Scientist: How can a nanobody grip a surface where a few hydrophobic side chains lie among charged and polar ones? It has to bury the oily parts while giving partners to the polar groups it takes away from water. That is the problem at this site on bacterial 6-carboxy-5,6,7,8-tetrahydropterin synthase.

The target sequence is: MSSVFEIYVQTHFSAAHALNGYPGDCARVHGHNWIIDVFVRCRKLDDIGIGIDFRDIKKSVKNVLKGLDHFNLNDLPVFQDMNPTSENIARFLYRELSLQLNSDTATVSKVKVSETPGAGAFYWEEDI

The starting nanobody is: QVQLQESGGGLVQAGGSLRLSCTTSGFTFAYWLISWFRQAPGEEREFVGEIYTGDGKTRYADSVKGRFTISRDNAKNTFYLQMNSLKTEDTAVYYCARLRSQLGDRDSPDWYGPWGQGTQVTVSS

Structure prediction before any mutation:
């Protein structure tokens, strides 16, 4: 039996998107302030009781979001074959942040992406 | 730091087969994009193919599609490049590497690393 801590940071970015094939206004290019929650799991605390420094997580998330912020998401290579829905953005961010943050001691556990407060999509992957 | 080491290269006659291994060391991550590249003398590293560890999906360069297959063995933290119907133009040093960011060009070696020494494959006619 082992203890697990899970911490999170919330941030945002502004970007436009369009949903090809969707009936209604979302098929036209429009913008959102996207709300991102990033959850990171750790199993150990350091000598002062910290599992993962929030500043390190925020820095990494900010760096990843620079690649999305103020773009039309449909123009990004990763979204050439899929609509940039909340679900697909969450999957992209989960995978990208895991590449940047995962270590011996810390693992991105899930990501939430919301177009508006009160509705969003979670994404995570089970171990293979 | 995660490290990848290539092995299994050698001399083989045209039309033959060879299987390369890419052994990872360290910890298991929930997902990785692992790609094989190759480099002939005096040339740039060239994308060969990729596998995503999260769902096992693969993609290949047109020059090797249908002849090469990437697979993995989760129990051994090892990825394989099975090369069939080898041609003399397949002669190169072969490398495996991890993608550092999905925002870059997945076909470009600039977005991968760190790089090992590779394993030499020589196809004789």

Colleague: All structures and binding effects here are inferred by computation, not observed. Numbering runs sequentially along each chain, with no antibody scheme. Each design is built on and compared with the template, meaning the best design so far.

Scientist: What happens with p.Tyr31Ile in the binder's CDR1 and p.Ser101Asp in CDR3?

Colleague: Predicted affinity decreases. In the template, Tyr31 rests against target Tyr94, Ser98 and Glu125, while Ser101 hydrogen-bonds to target Glu96. The variant has no reliable pose, but isoleucine lacks the broad ring, and aspartate may repel that glutamate.

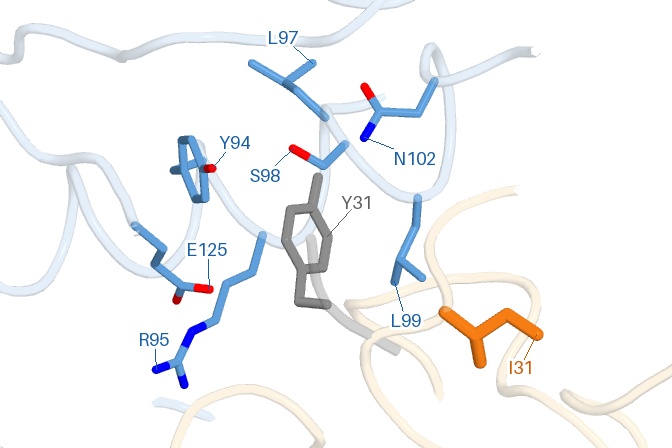
The p.Tyr31Ile substitution is overlaid on the template pose, with the old side chain gray, the new one orange, and target residues including Tyr94, Ser98 and Glu125 blue. Each close-up shows one of several predicted models, with close polar atoms joined by dashes; the text goes by what most predictions agree on, which may be fewer bonds.

Scientist: And pairing p.Ser101Asp with p.Leu99Phe, also in CDR3?

Colleague: That design is inferior by the score. Binder Leu99 only grazes the target's own Leu99, and the new contacts are uncertain. Charge repulsion is again plausible, though the bulkier phenylalanine could contribute.

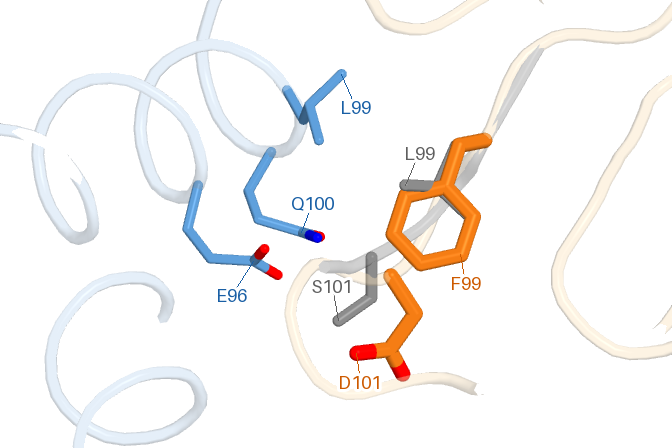
Here p.Ser101Asp and p.Leu99Phe are overlaid on the template pose beside target Glu96, Leu99 and Gln100.

Scientist: What about p.Tyr52Asn and p.Asp55Ser in CDR2, with p.Gln102Val in CDR3?

Colleague: Predicted affinity decreases. Binder Tyr52 packs against and hydrogen-bonds to target Arg95 and Glu125, while Asp55 brushes target Arg95 and Ile128. Binder Gln102 lies along a target helix, bonding to the Phe92 backbone and to Glu96. No dependable pose emerges, but valine's side chain cannot make such bonds.

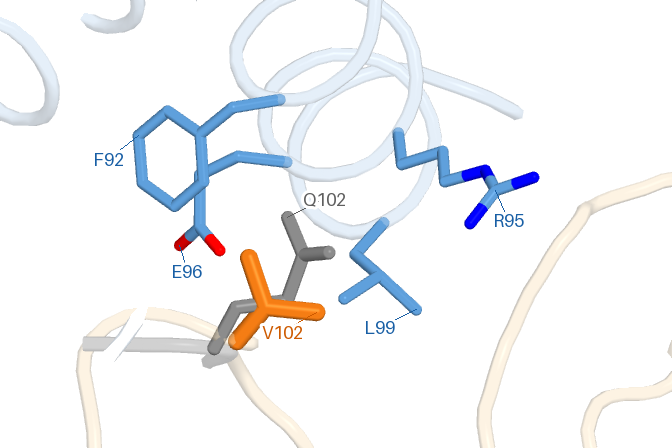
An overlay on the template pose shows p.Gln102Val with target Phe92, Arg95, Glu96 and Leu99.

Scientist: How do p.Tyr31Phe, p.Ser101Arg and p.Leu103Ile fare?

Colleague: By the score, the combination is inferior. It removes the Tyr31 hydroxyl, enlarges the serine facing target Glu96, and reshapes the CDR3 leucine resting on target Phe92. Arginine might seem a natural partner for glutamate, but it also needs room. Without a trustworthy pose, the cause stays open.

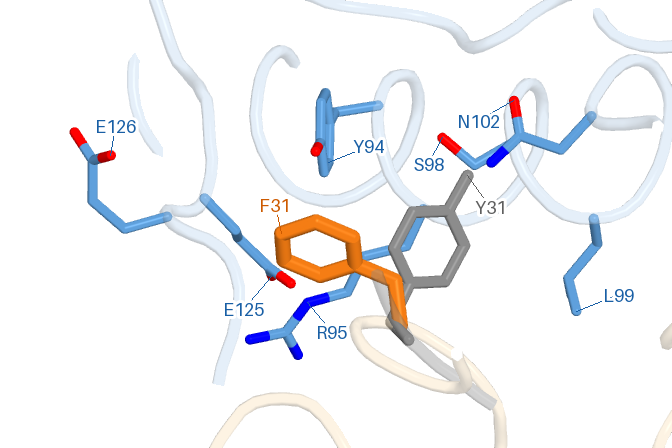
The p.Tyr31Phe substitution is placed on the template pose near target Tyr94, Ser98 and Glu125.

Scientist: Suppose p.Tyr52Asn and p.Gln102Val come without the change at 55?

Colleague: Predicted affinity still decreases, so the earlier loss does not require p.Asp55Ser. Two side chains that hydrogen-bond to the target and flank its Arg95 are shortened together, and their replacements cannot be placed with confidence.

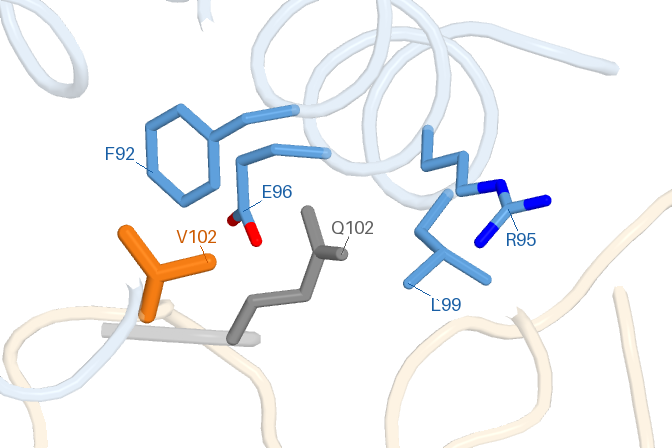
The close-up shows p.Gln102Val beside target Phe92, Arg95, Glu96 and Leu99.

Scientist: What does p.Asp55Ser do alongside p.Ser101His?

Colleague: This design is inferior by the score, and its pose is unresolved. Binder Asp55 has only marginal contacts, so I suspect that histidine fits poorly where serine bonds to target Glu96. Losing a negative charge near target Arg95 could also matter.

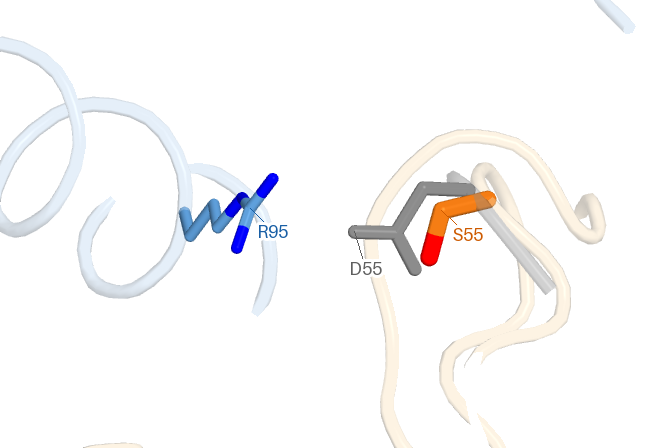
Target Arg95 appears beside p.Asp55Ser, overlaid on the template pose.

Scientist: And p.Gly54Phe in CDR2 with p.Gln102Val?

Colleague: Predicted affinity decreases. Binder Gly54 skims target Glu125 and Ile128, where a large ring may be hard to fit, and the glutamine's side-chain bonds are again removed. The binding geometry is uncertain, and valine has not appeared alone, so its share is unknown.

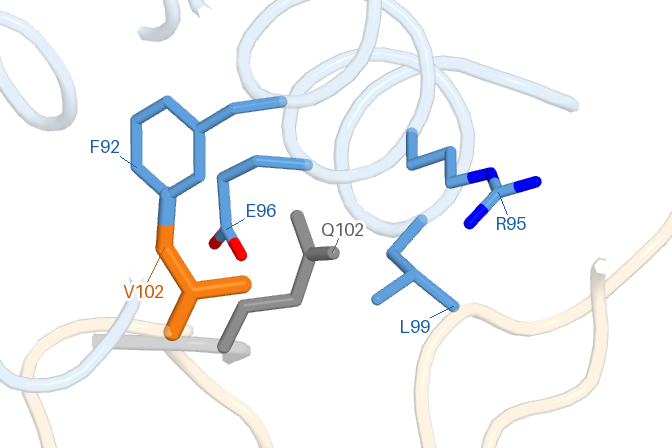
Target Phe92, Arg95, Glu96 and Leu99 are drawn around p.Gln102Val.

Scientist: What follows from p.Phe29Pro in CDR1 and p.Arg100Asn in CDR3?

Colleague: The result is inferior by the score, leaving the starting nanobody as the template. Binder Phe29 has no persistent target contact, and Arg100 bonds to target Gln100 through its backbone, which asparagine could also do. These contacts don't explain the loss, and the variant offers no reliable pose.

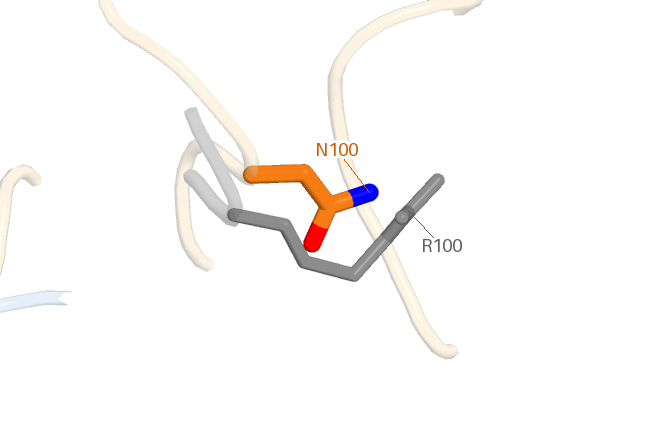
The p.Arg100Asn substitution is shown with no target residue close enough to draw.

Scientist: How about p.Ala30Gly in CDR1 with p.Tyr52Ala?

Colleague: Predicted affinity increases greatly, and this becomes the template. Binder Ala30 lightly touches target Glu125 and Asp127, whereas Gly30 brushes target Asn102, Thr107 and Asp127. Ala52 gives up the tyrosine's bonds and packing, so the local contacts don't account for the gain.

Elsewhere, binder Tyr31 now lies against target Tyr94, Arg95, Ser98 and Leu99, and binder Leu99 packs against target Leu99. Trimming bulk may let the loops settle differently, but neither substitution can be credited alone.

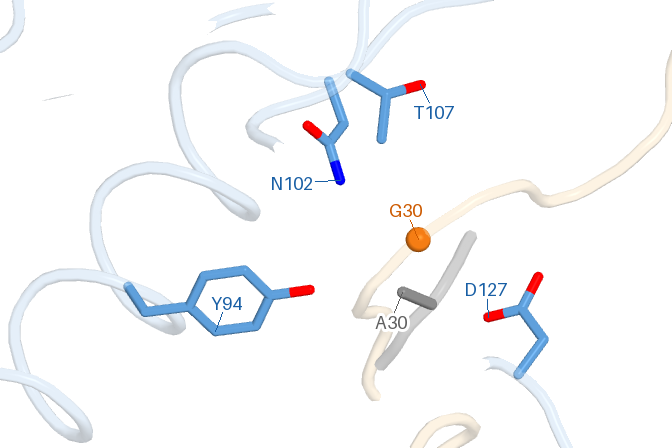
The view shows p.Ala30Gly with target Tyr94, Asn102, Thr107 and Asp127.

Scientist: From there, what do p.Tyr31Arg, p.Gly54Ala and p.Arg100Lys give?

Colleague: A design far inferior by the score, with no convincing pose. Arginine replaces the packed ring with a positive charge near target Arg95, which may be unfavorable. Alanine adds bulk near target Glu125, Glu126 and Ile128, while lysine could in principle keep the backbone bond to target Gln100.

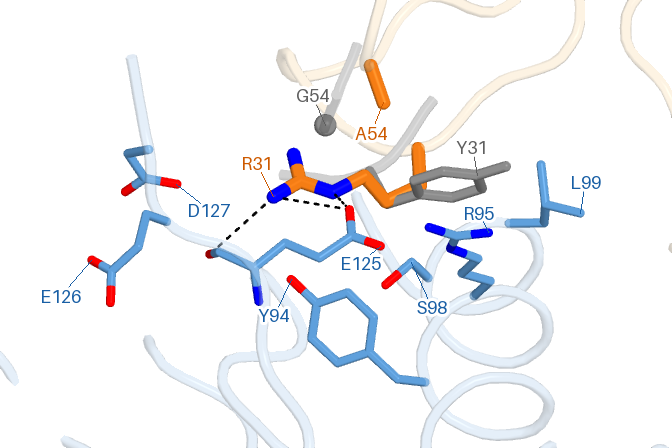
Both p.Tyr31Arg and p.Gly54Ala appear with target residues including Arg95, Ser98 and Glu125.

Scientist: And p.Leu99Ala with p.Gln102Pro?

Colleague: Predicted affinity decreases sharply. The new arrangement is uncertain, but alanine has less reach toward target Leu99. Proline lacks both the side-chain amide and the backbone NH of Gln102, so it probably forfeits the bonds to target Phe92 and Glu96.

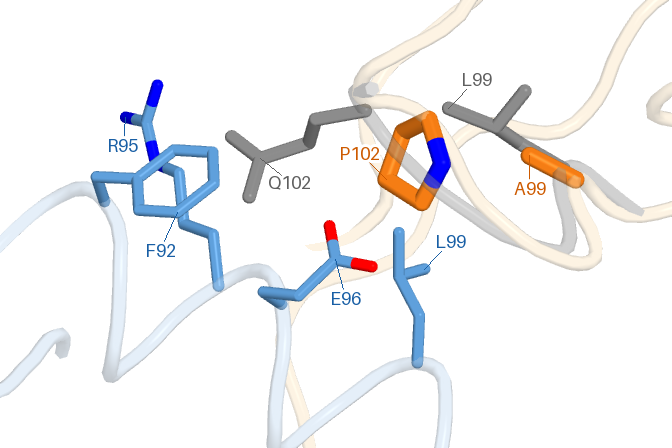
Here p.Gln102Pro and p.Leu99Ala are laid onto the template pose by target Phe92, Arg95, Glu96 and Leu99.

Scientist: What about p.Leu33Ile in CDR1, with p.Ala52Glu and p.Gln102Leu?

Colleague: This design is superior by the score, and all three substitutions enter the template. Leu102 loses the glutamine's side-chain bonds but keeps the backbone bond to target Glu96, and packs against target Arg95 and Leu99. That suggests a hydrocarbon suits this patch, since even arginine has a nonpolar stem.

Binder residue 33 still just grazes target Leu99, and residue 52 still lacks a stable contact. Binder Val2 and Trp32 gain packing on target Ser103, while Asp55 loses a salt bridge to target Arg95 and Arg100 its bond to target Gln100. The gain belongs to the combination.

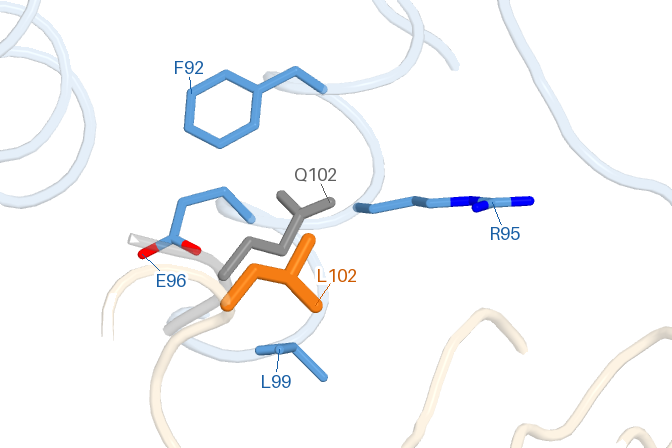
The p.Gln102Leu substitution is drawn beside target Phe92, Arg95, Glu96 and Leu99.

Scientist: How do p.Gly54Thr and p.Leu102Ile compare?

Colleague: Predicted affinity increases, and both are carried into the template. Where Gly54 only brushes target Ile128, Thr54 packs against target Glu125 and hydrogen-bonds to it. Ile102 keeps the leucine's contacts and extends its packing to target Phe92 and Glu96. Binder Arg100 regains its bond to target Gln100, while Val2 leaves target Ser103. A hydroxyl suited to a carboxylate and a better-fitting hydrocarbon may both help.

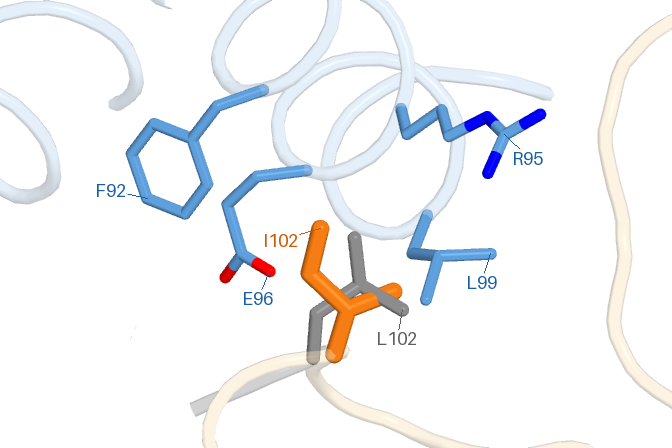
Target Phe92, Arg95, Glu96 and Leu99 are shown with p.Leu102Ile.

Scientist: What is the effect of p.Tyr31Asn with p.Ser101Tyr?

Colleague: A large decrease in predicted affinity, with no dependable pose. Small, polar asparagine probably cannot cover target Arg95, Ser98 and Leu99 as the ring does. Tyrosine at 101 retains a hydroxyl but holds it much farther out, perhaps overshooting target Glu96.

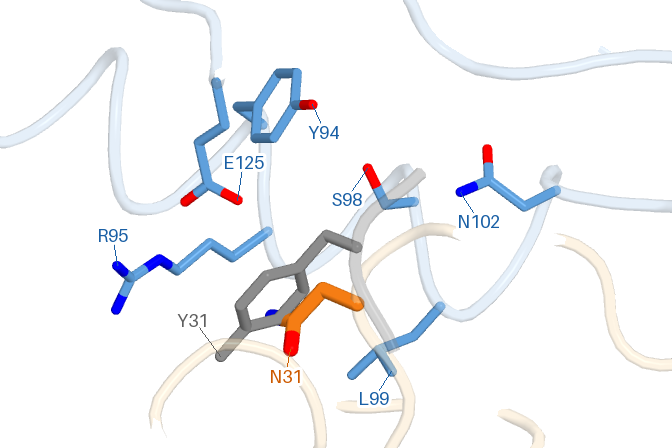
The close-up shows p.Tyr31Asn among target residues including Arg95, Ser98 and Leu99.

Scientist: And p.Gly30Lys, p.Glu52Asp and p.Thr54His together?

Colleague: By the score, that design is far inferior. In the template, the Gly30 backbone bonds to target Asp127, Glu52 skims target Arg95, and Thr54 bonds to target Glu125. Lysine and histidine may crowd this acidic tail, despite lysine's complementary charge, and aspartate shortens the reach at 52. Their actual placement is unresolved.

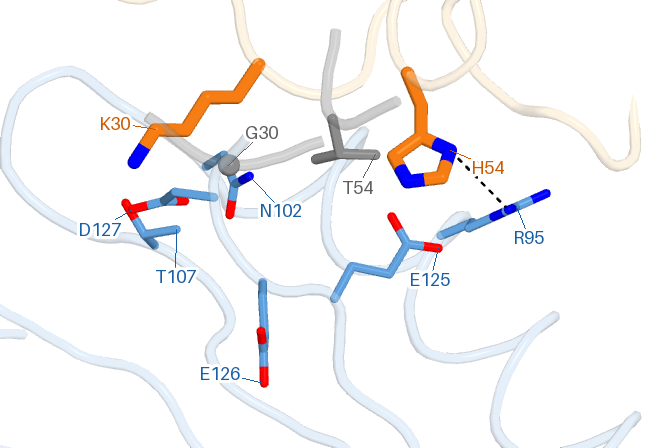
Both p.Thr54His and p.Gly30Lys are drawn with target residues including Arg95, Glu125 and Asp127.

Scientist: What happens with p.Trp32Leu in CDR1 and p.Thr54Asn?

Colleague: Predicted affinity decreases. Binder Trp32 rests on target Asn102, whereas leucine makes only a glancing contact with target Leu99. Asn54 still packs against target Glu125 but lacks threonine's hydrogen bond. Either loss could matter, and being polar evidently does not guarantee the same bond.

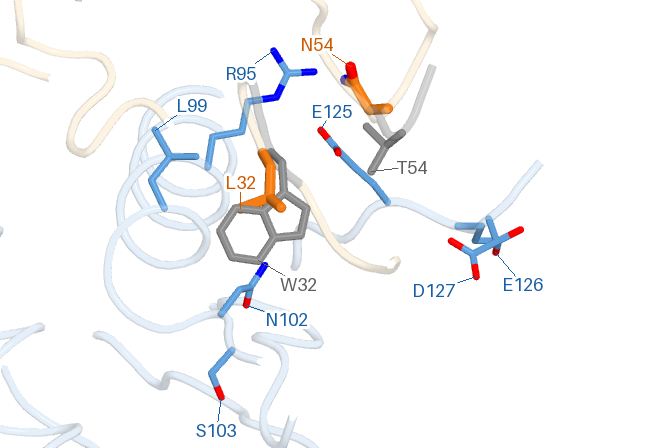
Here p.Thr54Asn and p.Trp32Leu appear with target residues including Leu99, Asn102 and Glu125.

Scientist: How about p.Gly30Ile with p.Glu52Asn?

Colleague: The design is far inferior by the score and cannot be confidently positioned. Branched isoleucine may prevent the close approach or backbone shape that lets Gly30 bond to target Asp127. Asparagine also removes a negative charge near target Arg95.

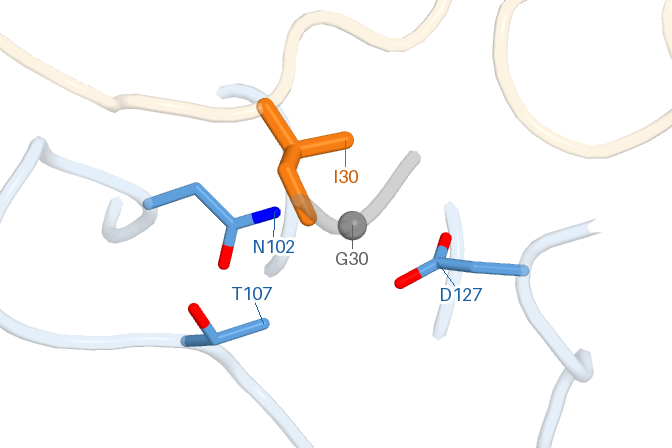
An overlay on the template pose shows p.Gly30Ile with target Asn102, Thr107 and Asp127.

Scientist: What do p.Ser101His, p.Ile102Lys and p.Leu103His do?

Colleague: Predicted affinity decreases steeply, so the template stays. Its Ser101 bonds to target Glu96, while its Ile102 and Leu103 both cover target Phe92. No reliable pose emerges, but enlarging the serine and making both hydrophobic residues polar plausibly disrupts that hold on the helix.

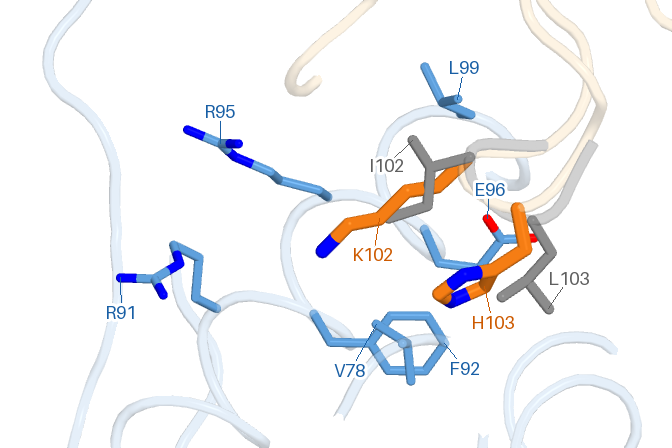
Both p.Ile102Lys and p.Leu103His are overlaid on the template pose near target Phe92, Arg95, Glu96 and Leu99.

Scientist: Which design is best overall?

Colleague: The one carrying p.Ala30Gly, p.Leu33Ile, p.Tyr52Glu, p.Gly54Thr and p.Gln102Ile relative to the start, to which it is far superior by the score. Its interface is predicted with confidence.

Its sequence is: QVQLQESGGGLVQAGGSLRLSCTTSGFTFGYWIISWFRQAPGEEREFVGEIETTDGKTRYADSVKGRFTISRDNAKNTFYLQMNSLKTEDTAVYYCARLRSILGDRDSPDWYGPWGQGTQVTVSS

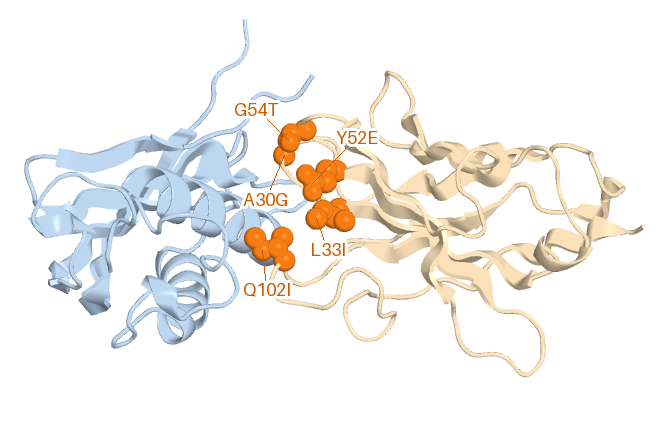
The whole complex shows the target in pale blue and the binder in pale orange, with side chains that differ from the start as orange spheres.

Scientist: So what does this target want from a binder?

Colleague: The predictions favor nonpolar cover over the target helix around Phe92, Arg95 and Leu99. The binder supplies it through tyrosine at 31, isoleucine at 102 and leucines at 99 and 103, with Trp32 resting on nearby target Asn102.

They also favor small hydroxyl residues facing the acids, with Ser101 at target Glu96 and Thr54 at target Glu125, and glycine at 30, whose backbone bonds to target Asp127. The backbones of binder Gly26, Arg100 and Ile102 bond to target Asp104, Gln100 and Glu96, respectively, while binder Arg98 and framework Lys76 reach the target backbone at Leu99 and Ile128.

Because substitutions come in groups, the cautions are provisional. The predictions disfavor designs that replace Tyr31, put bulk at 30 or 101, put rings at 54, or use valine, proline or lysine at 102. At 52, alanine and glutamate accompany gains, while asparagine and aspartate accompany losses. The tyrosine there proves dispensable in the models, so a residue's contacts are best judged by how the whole interface fits.